Interviewer: What surface of the target does this binder cover?

Designer: The target is transcription elongation factor GreA from Flavobacterium johnsoniae. Our 82-residue, three-helix minibinder lays its first helix across a helical stretch of mixed charged and nonpolar residues, then reaches a neighbouring patch of strands and loops, where its third helix also rests. All structures and binding outcomes here are computed, not measured.

Interviewer: The target sequence is: MSKVSYYTADGLKKLKDELEHLKSVMRPKASQDIADARDKGDLSENAEYDAAKEAQGLLEMRIAKLEEVYANARLIDESQLDVSKVLVLSNVKIKNQSNGMEMKYTLVAESEADLKTGKISVTSPIGKGLLGKSVGEIAEITVPNGTLKFEILEITRE

The starting binder is: GGRERRRRERREFYVEVMITDVFDILLEFINLEPGERERAREVAEEGVRKVKKLLRLTEDEDHKEDLQDLHAHFDMFFPLPQ

Here is the predicted structure of the unmutated complex.
């Protein structure tokens, strides 16, 4: 049974736009970079060729991942999003109490996690610690390297 | 010339793709359970090494910003000693 993932309309558009960019811009460029590196001669000693092949492989893996996510995506009724507490699909701005650094994340289902786009899983230690919190609360989260303390600064929707 | 421009463009394209790879390393790091302390250190060290390598390679300011953001993410999730 296919796994269903829920998105706001804006979130789904961002996903579609990234997938289109990867397929229409990045994929052809990766192919061209391999061809350009090959034209330099001895491929067995060509660091540019090796790098181009590595980049192509990673790019294709990302495209395949995002195609699967997009194929299983469903829109959620945005009128149901409650911003008084951190919930799934909340955009949360947090502040690390130890160093003052601020970050903004969207809490998503585990299959949706993608830190490049700011999405963390609700099942991760950090996601679990943020769920249910209100603005002004401090989330204390035990991770392998110690205890993290994050203040919830802001809760919005996409 | 044109060949030099294309070589720079290939380098920055490599950096762009590798930035995604480092985000995946960070994702692995934040998903580790509390009992996986040594694995957490290994993954964080690998991620930071890659960020520093890519920062030395890139001349693109947008890529530098992404890499600095990645470094900040590792700092965010890496508890500081008192």
């Amino acid at each position: 049974m296919s796994k269903v993932s829920y998105y706001t309309a804006d979130g789904l558009k961002k996903l579609k736009d990234e997938l289109e960019h990867l397929k229409s811009v990045m994929r052809p460029k990766a192919s061209q970079d391999i061809a350009d590196a090959r034209d330099k001669g001895d491929l067995s000693e060509n660091a540019e060729y090796d790098a181009a092949k590595e980049a192509q492989g990673l790019l294709e893996m990302r495209i395949a991942k995002l195609e699967e996510v997009y194929a299983n995506a469903r829109l959620i009724d945005e009128s149901q999003l409650d911003v008084s507490k951190v919930l799934v699909l909340s955009n949360v701005k947090i502040k690390n109490q130890s160093n003052g650094m601020e970050m903004k994340y969207t809490l998503v289902a585990e299959s949706e996690a993608d830190l490049k786009t700011g999405k963390i899983s609700v099942t991760s230690p950090i996601g679990k610690g943020l769920l249910g919190k209100s603005v002004g609360e401090i989330a204390e989260i035990t991770v392998p390297n110690g205890t993290l303390k994050f203040e919830i600064l802001e809760i919005t929707r996409e | 010339g044109g060949r030099e421009r294309r070589r720079r463009e290939r380098r920055e394209f490599y950096v762009e793709v590798m930035i995604t790879d480092v985000f995946d390393i960070l994702l692995e790091f934040i998903n580790l359970e509390p009992g996986e302390r040594e694995r957490a250190r290994e993954v964080a060290e690998e991620g930071v090494r890659k960020v520093k390598k890519l920062l030395r390679l890139t001349e693109d300011e947008d890529h530098k910003e992404d890499l600095q953001d990645l470094h900040a993410h590792f700092d965010m999730f890496f508890p500081l000693p008192q």

Each round makes substitutions in the baseline, the best binder so far. What about L to Y at position 26?

Designer: Binder L26, in the first helix, rests against target L115. The variant is predicted to be roughly level with the baseline, so leucine stays. Tyrosine keeps that contact and hydrogen bonds to target Y105, but binder L27 and I30 lose touch with L115, which may cancel the benefit.

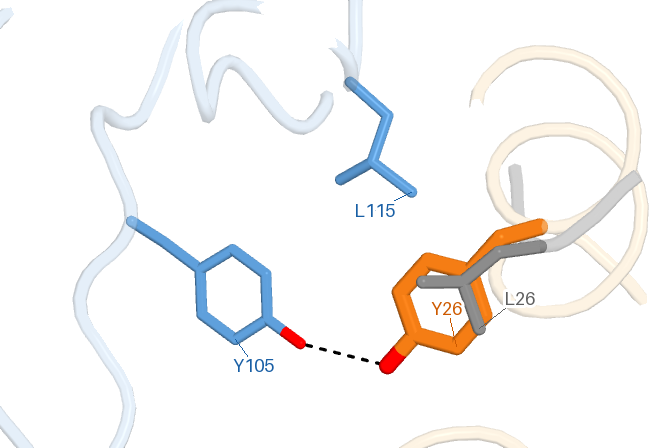
L to Y at position 26 beside target Y105 and L115, with the old side chain gray, the new one orange and target residues blue. In every panel, a dashed line is a polar contact in that particular model; a bond that most other predictions lack is treated as absent in the text.

Interviewer: Is F to V at position 23 predicted to give a better binder?

Designer: F23, a helical turn earlier, lies against target L115 and K116. The prediction is worse, and the variant cannot be placed reliably on the target. Valine is probably too short to replace the ring.

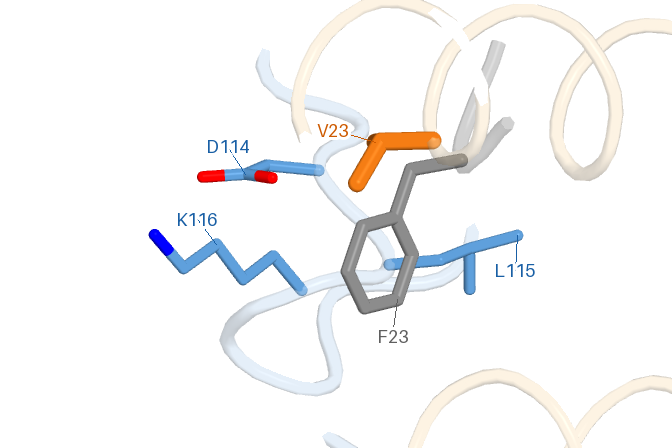
F to V at position 23, near target D114, L115 and K116.

Interviewer: M to A at position 18: gain, loss or wash?

Designer: M18, in the first helix, touches target E54 and L58. It is a predicted wash. Alanine makes no lasting contact, which suggests that the methionine contributes little.

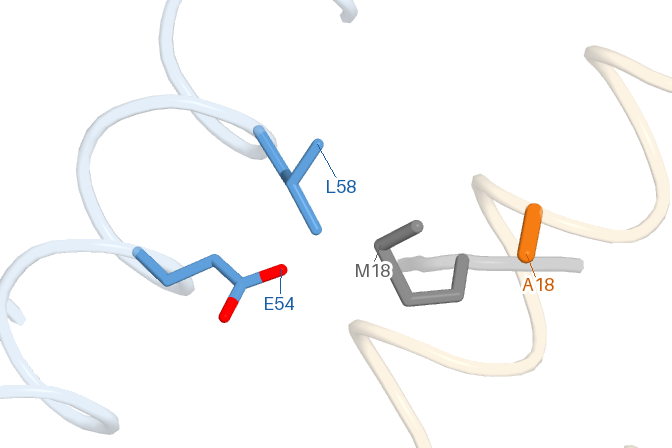
M to A at position 18, near target E54 and L58.

Interviewer: Does binding improve with E to D at position 33, R to V at 37 and H to W at 73?

Designer: Binder E33, in a loop, and R37, in the second helix, graze target P144, with R37 also near N145. H73, in the third helix, touches target M103 and hydrogen bonds to Y105. Predicted binding gets worse, with no dependable bound arrangement. Tryptophan might crowd the target's strands, but the three effects cannot be separated.

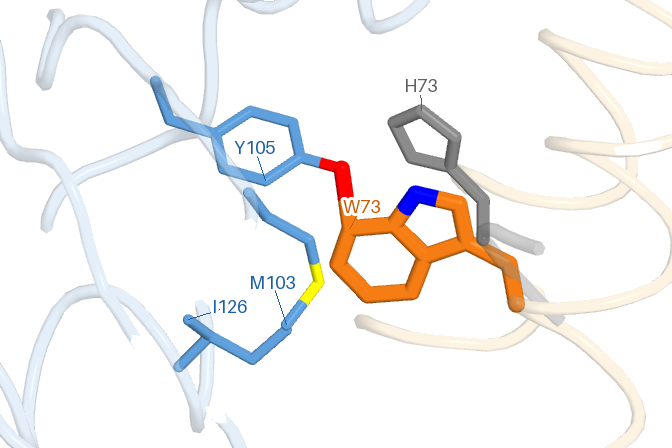
H to W at position 73, near target M103, Y105 and I126.

Interviewer: How does I to W at position 30 stack up?

Designer: I30, late in the first helix, contacts target L115. The variant is predicted to fall behind the baseline, and its placement is uncertain. A rigid double ring may be too bulky here.

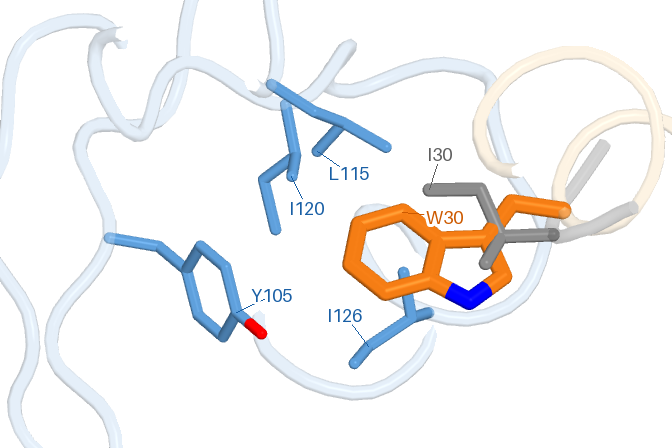
I to W at position 30, near target Y105, L115, I120 and I126.

Interviewer: Is D to Y at position 21 expected to bind better?

Designer: D21, midway along the first helix, sits against target L58. Yes, it is predicted better and becomes the baseline. Tyrosine meets the same leucine, while binder M18 loses contact with target E54. A ring probably suits that nonpolar neighbour better than a carboxylate, which is costly to shield from water.

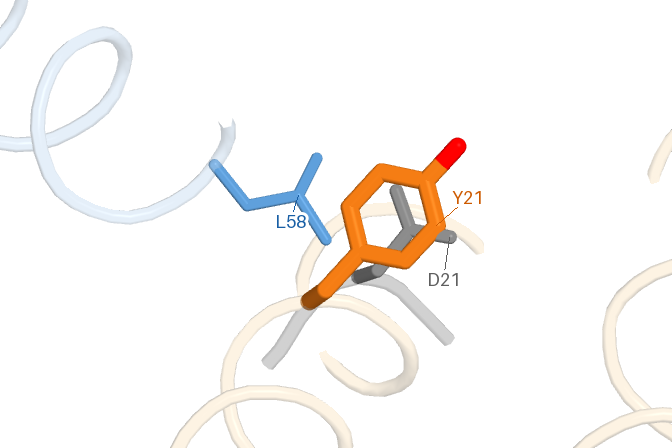
D to Y at position 21, beside target L58.

Interviewer: Gain, loss or wash for F to E at position 23, F to L at 77 and L to S at 80?

Designer: F23 covers target L115 and K116, while F77, in the third helix, nestles among target Y105, I126 and F150. L80, in the tail, has no stable contact. It is a predicted loss, without a trustworthy bound structure. Removing two interface rings is a plausible cause, though neither change is isolated.

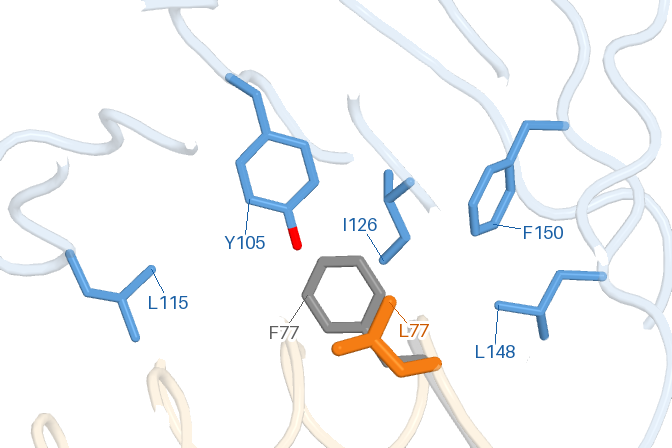
F to L at position 77, near target Y105, L115, I126, L148 and F150.

Interviewer: Does Y to W at position 14 help the binder stick?

Designer: Y14, in the first helix, touches target A51 and hydrogen bonds to E54. Predicted binding stays about where it was. Tryptophan bonds to the backbone of target A51 and leans on A51 and A55, apparently an even trade.

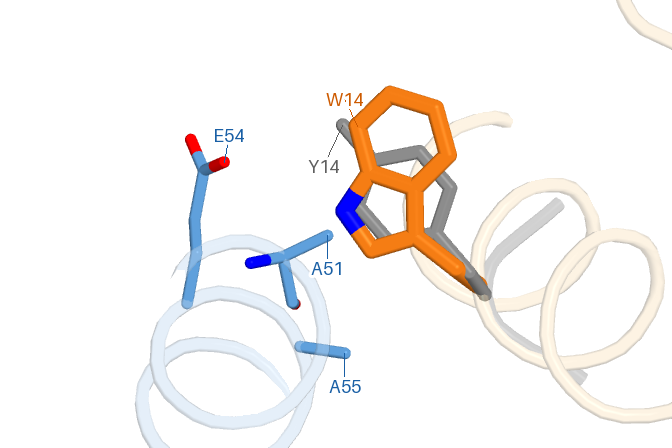
Y to W at position 14, near target A51, E54 and A55.

Interviewer: How does R to A at position 37 compare with the baseline?

Designer: R37 only brushes target P144. The two designs are roughly level in the prediction. Alanine settles against that proline, so the long charged side chain seems dispensable.

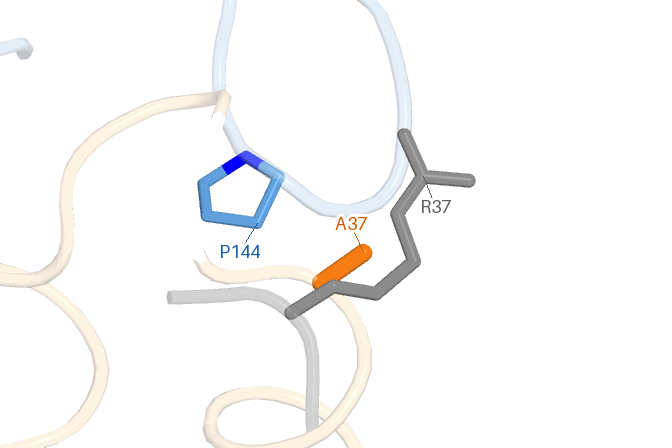
R to A at position 37, beside target P144.

Interviewer: Is V to L at position 17 predicted to be better?

Designer: V17, in the first helix, faces target A55. No, it is predicted worse. Leucine reaches target L59 as well, but binder R10, E16 and I30 lose packing against target D36, M26 and L115, respectively. The larger side chain may disturb how the whole helix sits.

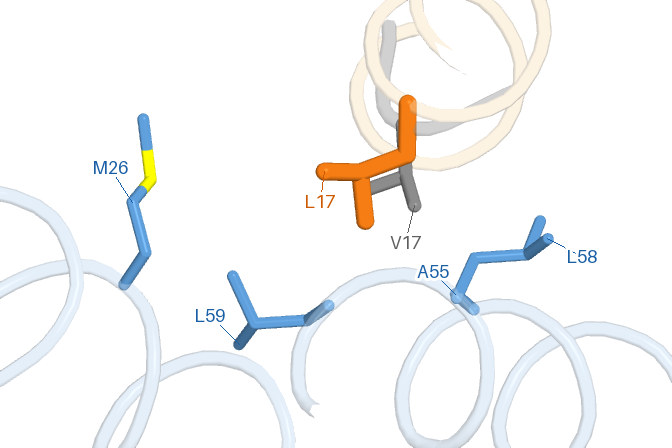
V to L at position 17, near target M26, A55, L58 and L59.

Interviewer: R to K at position 7: gain, loss or wash?

Designer: R7, early in the first helix, forms a salt bridge with target E48. The computed result is a wash. Lysine keeps the bridge, though it lies near the like charge of target K40, so either positive residue appears to serve.

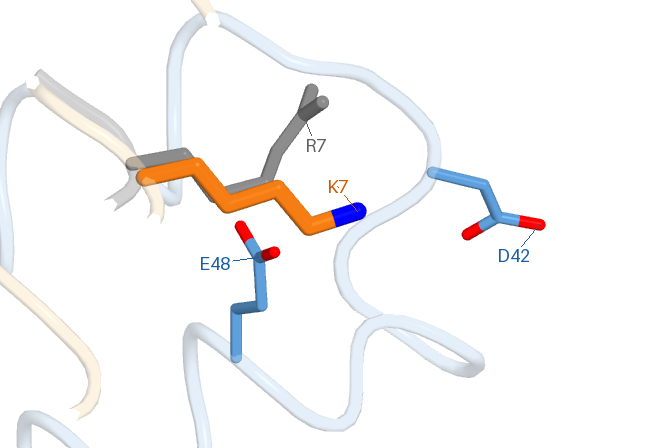
R to K at position 7, near target D42 and E48.

Interviewer: Does P to A at position 34 improve binding?

Designer: P34, in the loop after the first helix, rests on target T142 and V143. Yes, predicted binding improves, and alanine joins Y21 in the baseline. It only skims target T142, V143 and P144, and binder I30 loses contact with target I126. The contacts don't explain this gain.

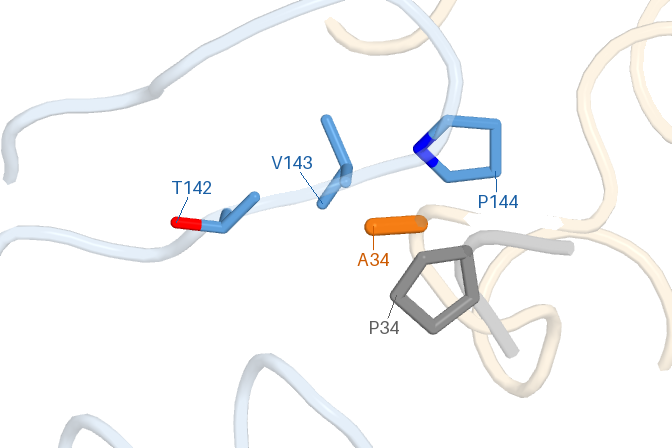
P to A at position 34, near target T142, V143 and P144.

Interviewer: Where does F to Y at position 23 stand against that baseline?

Designer: F23 still lies on target L115 and K116. The variant is predicted about level. Tyrosine keeps both contacts, which, given the valine result, suggests that the ring matters and a hydroxyl is tolerated.

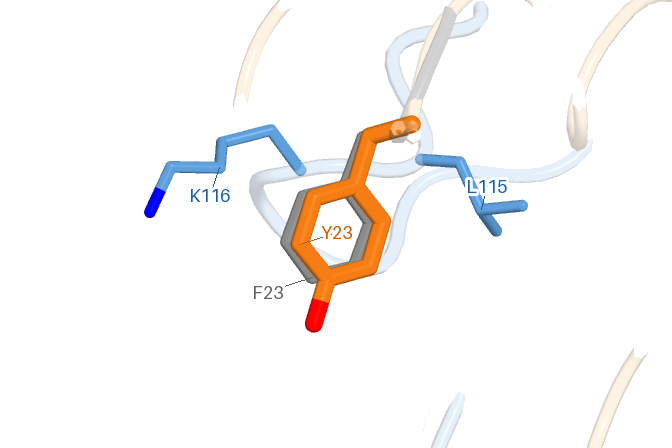
F to Y at position 23, beside target L115 and K116.

Interviewer: Is the binder predicted better with F to L at position 29, I to M at 30 and A to P at 34?

Designer: F29, in the first helix, has no persistent target contact. I30 touches target L115 and I120, and A34 skims target T142 to P144. Yes, it is predicted far better, and all three carry forward. L29 still has no steady partner, M30 reaches target Y105, L115 and I126, and the restored proline regains T142 and V143. Flexible methionine may fit this nonpolar patch where tryptophan could not, but no substitution can take the credit alone.

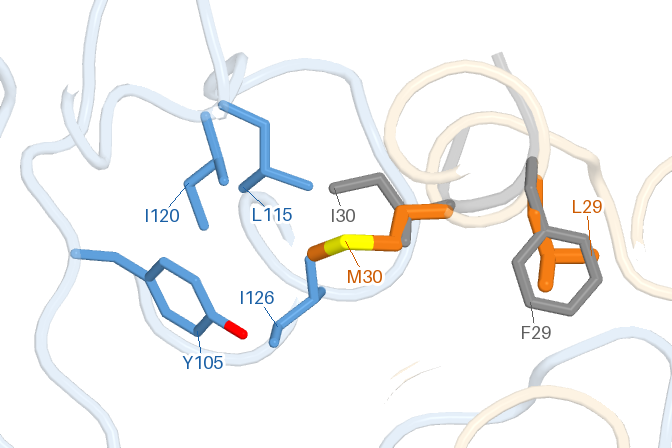
I to M at position 30 and F to L at 29, with target Y105, L115, I120 and I126.

Interviewer: Gain, loss or wash for R to L at position 7, F to W at 13 and E to S at 33?

Designer: R7 now forms salt bridges with target D42 and E48, and E33 with target K128. F13, in the first helix, covers target M26, K29 and A30. This round is a predicted loss. Tryptophan adds target A55, but leucine loses steady contact and serine merely grazes target P144. Losing those salt bridges may be responsible, although others form elsewhere and the larger ring could also contribute.

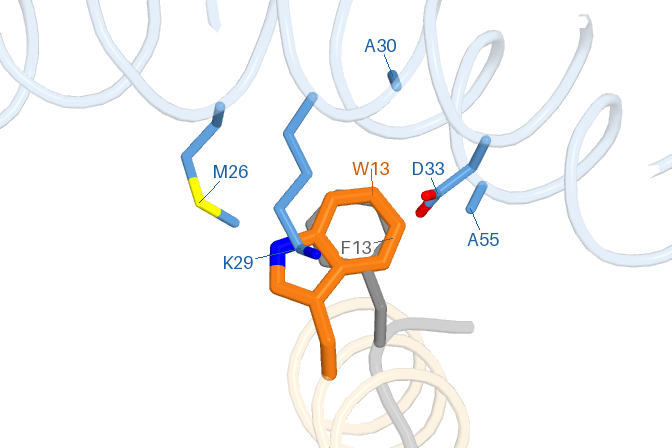
F to W at position 13, near target M26, K29, A30, D33 and A55.

Interviewer: Does it help to combine F to Y at position 23, P to A at 34 and R to Y at 37?

Designer: F23 contacts target L115 and K116, P34 contacts target T142 and V143, and R37 hydrogen bonds to the backbone of target P144. Expected binding hardly moves. Y23 keeps its partners, A34 touches more lightly, and Y37 rests on target N145. Alanine's earlier advantage may depend on its surroundings or be masked here.

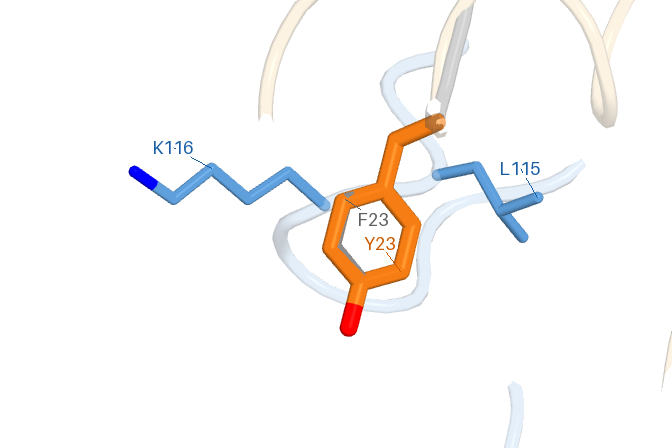
F to Y at position 23, with target L115 and K116.

Interviewer: How does Y to F at position 21 measure up?

Designer: Y21 leans on target L58. The prediction is roughly level with the baseline. Phenylalanine holds the same contact, supporting the idea that tyrosine's benefit doesn't depend on its hydroxyl.

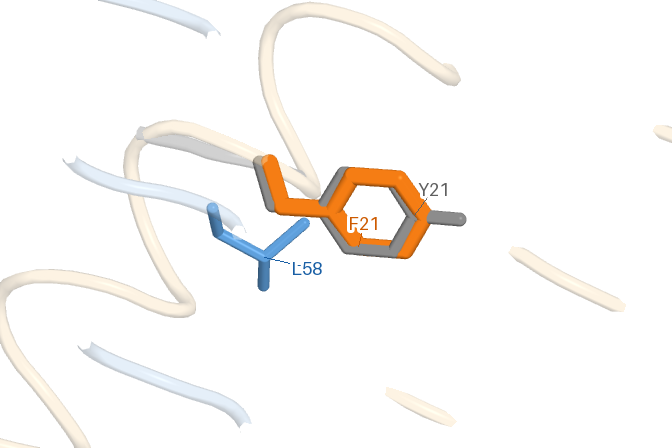
Y to F at position 21, beside target L58.

Interviewer: Is V to D at position 17 expected to make a better binder?

Designer: V17 sits against target A55. No, it is predicted worse. Aspartate holds no steady contact, and binder R10 loses its packing on target D33 and D36 and its bridge to E48. A charge is probably unwelcome in this nonpolar spot.

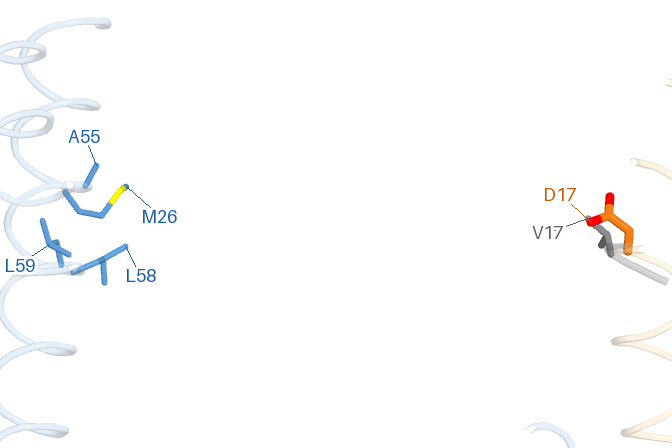
V to D at position 17, near target M26, A55, L58 and L59.

Interviewer: F to Y at position 23, N to S at 31 and H to Q at 73: gain, loss or wash?

Designer: F23 lies on target L115 and K116. N31, ending the first helix, brushes target S121, S124 and P125, and H73 touches target M101 and M103. It is a predicted wash, so the baseline stands. Tyrosine keeps its contacts and serine stays peripheral. Glutamine trades target M103 for a hydrogen bond to Y105, perhaps offset as binder T20 loses its bond to target K116.

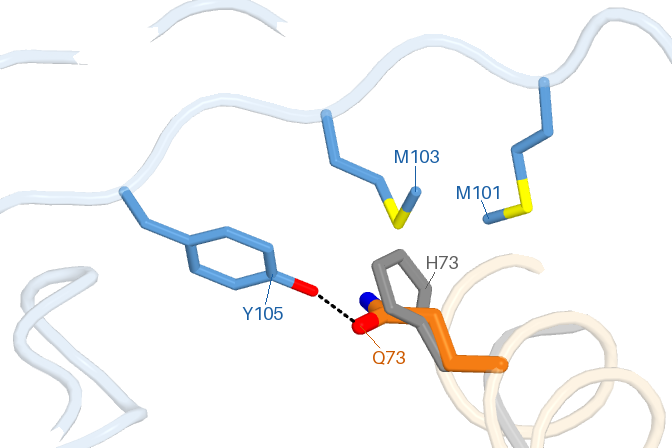
H to Q at position 73, near target M101, M103 and Y105.

Interviewer: Which design comes out best overall?

Designer: The one from round 14, with a confidently modelled interface and far better predicted binding than the start. It carries D to Y at position 21, F to L at 29 and I to M at 30, with position 34 back to proline.

Its sequence is: GGRERRRRERREFYVEVMITYVFDILLELMNLEPGERERAREVAEEGVRKVKKLLRLTEDEDHKEDLQDLHAHFDMFFPLPQ

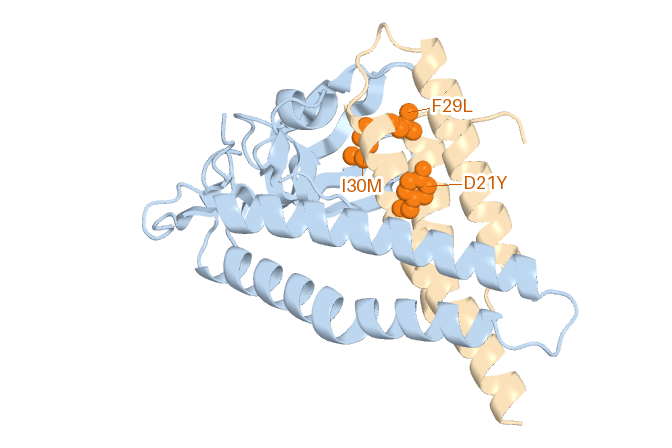
The final complex, with the target pale blue, the binder pale orange and side chains that differ from the start as orange spheres.

Interviewer: So what does this target want from a binder?

Designer: The predictions favor a first helix with well-sized nonpolar side chains: compact valine at 17 against target A55, and phenylalanine or tyrosine both at 21 against target L58 and at 23 against target L115 and K116. Methionine at 30 spans target Y105, L115 and I126, though its support comes only in combination with binder L29 and P34.

Around that core, the best model has a positive residue at 7 facing target E48, and binder E33 pairing with target K128. In the third helix, M76 and F77 cover the target's nonpolar strands, although neither is varied alone. Binder positions 18 and 37 tolerate alanine, and 14 accepts tryptophan.

The predictions argue against leucine or aspartate at 17, valine at 23 and tryptophan at 30. They favor side chains that fit while preserving the rest of the interface, since an added contact can cost others along the helix.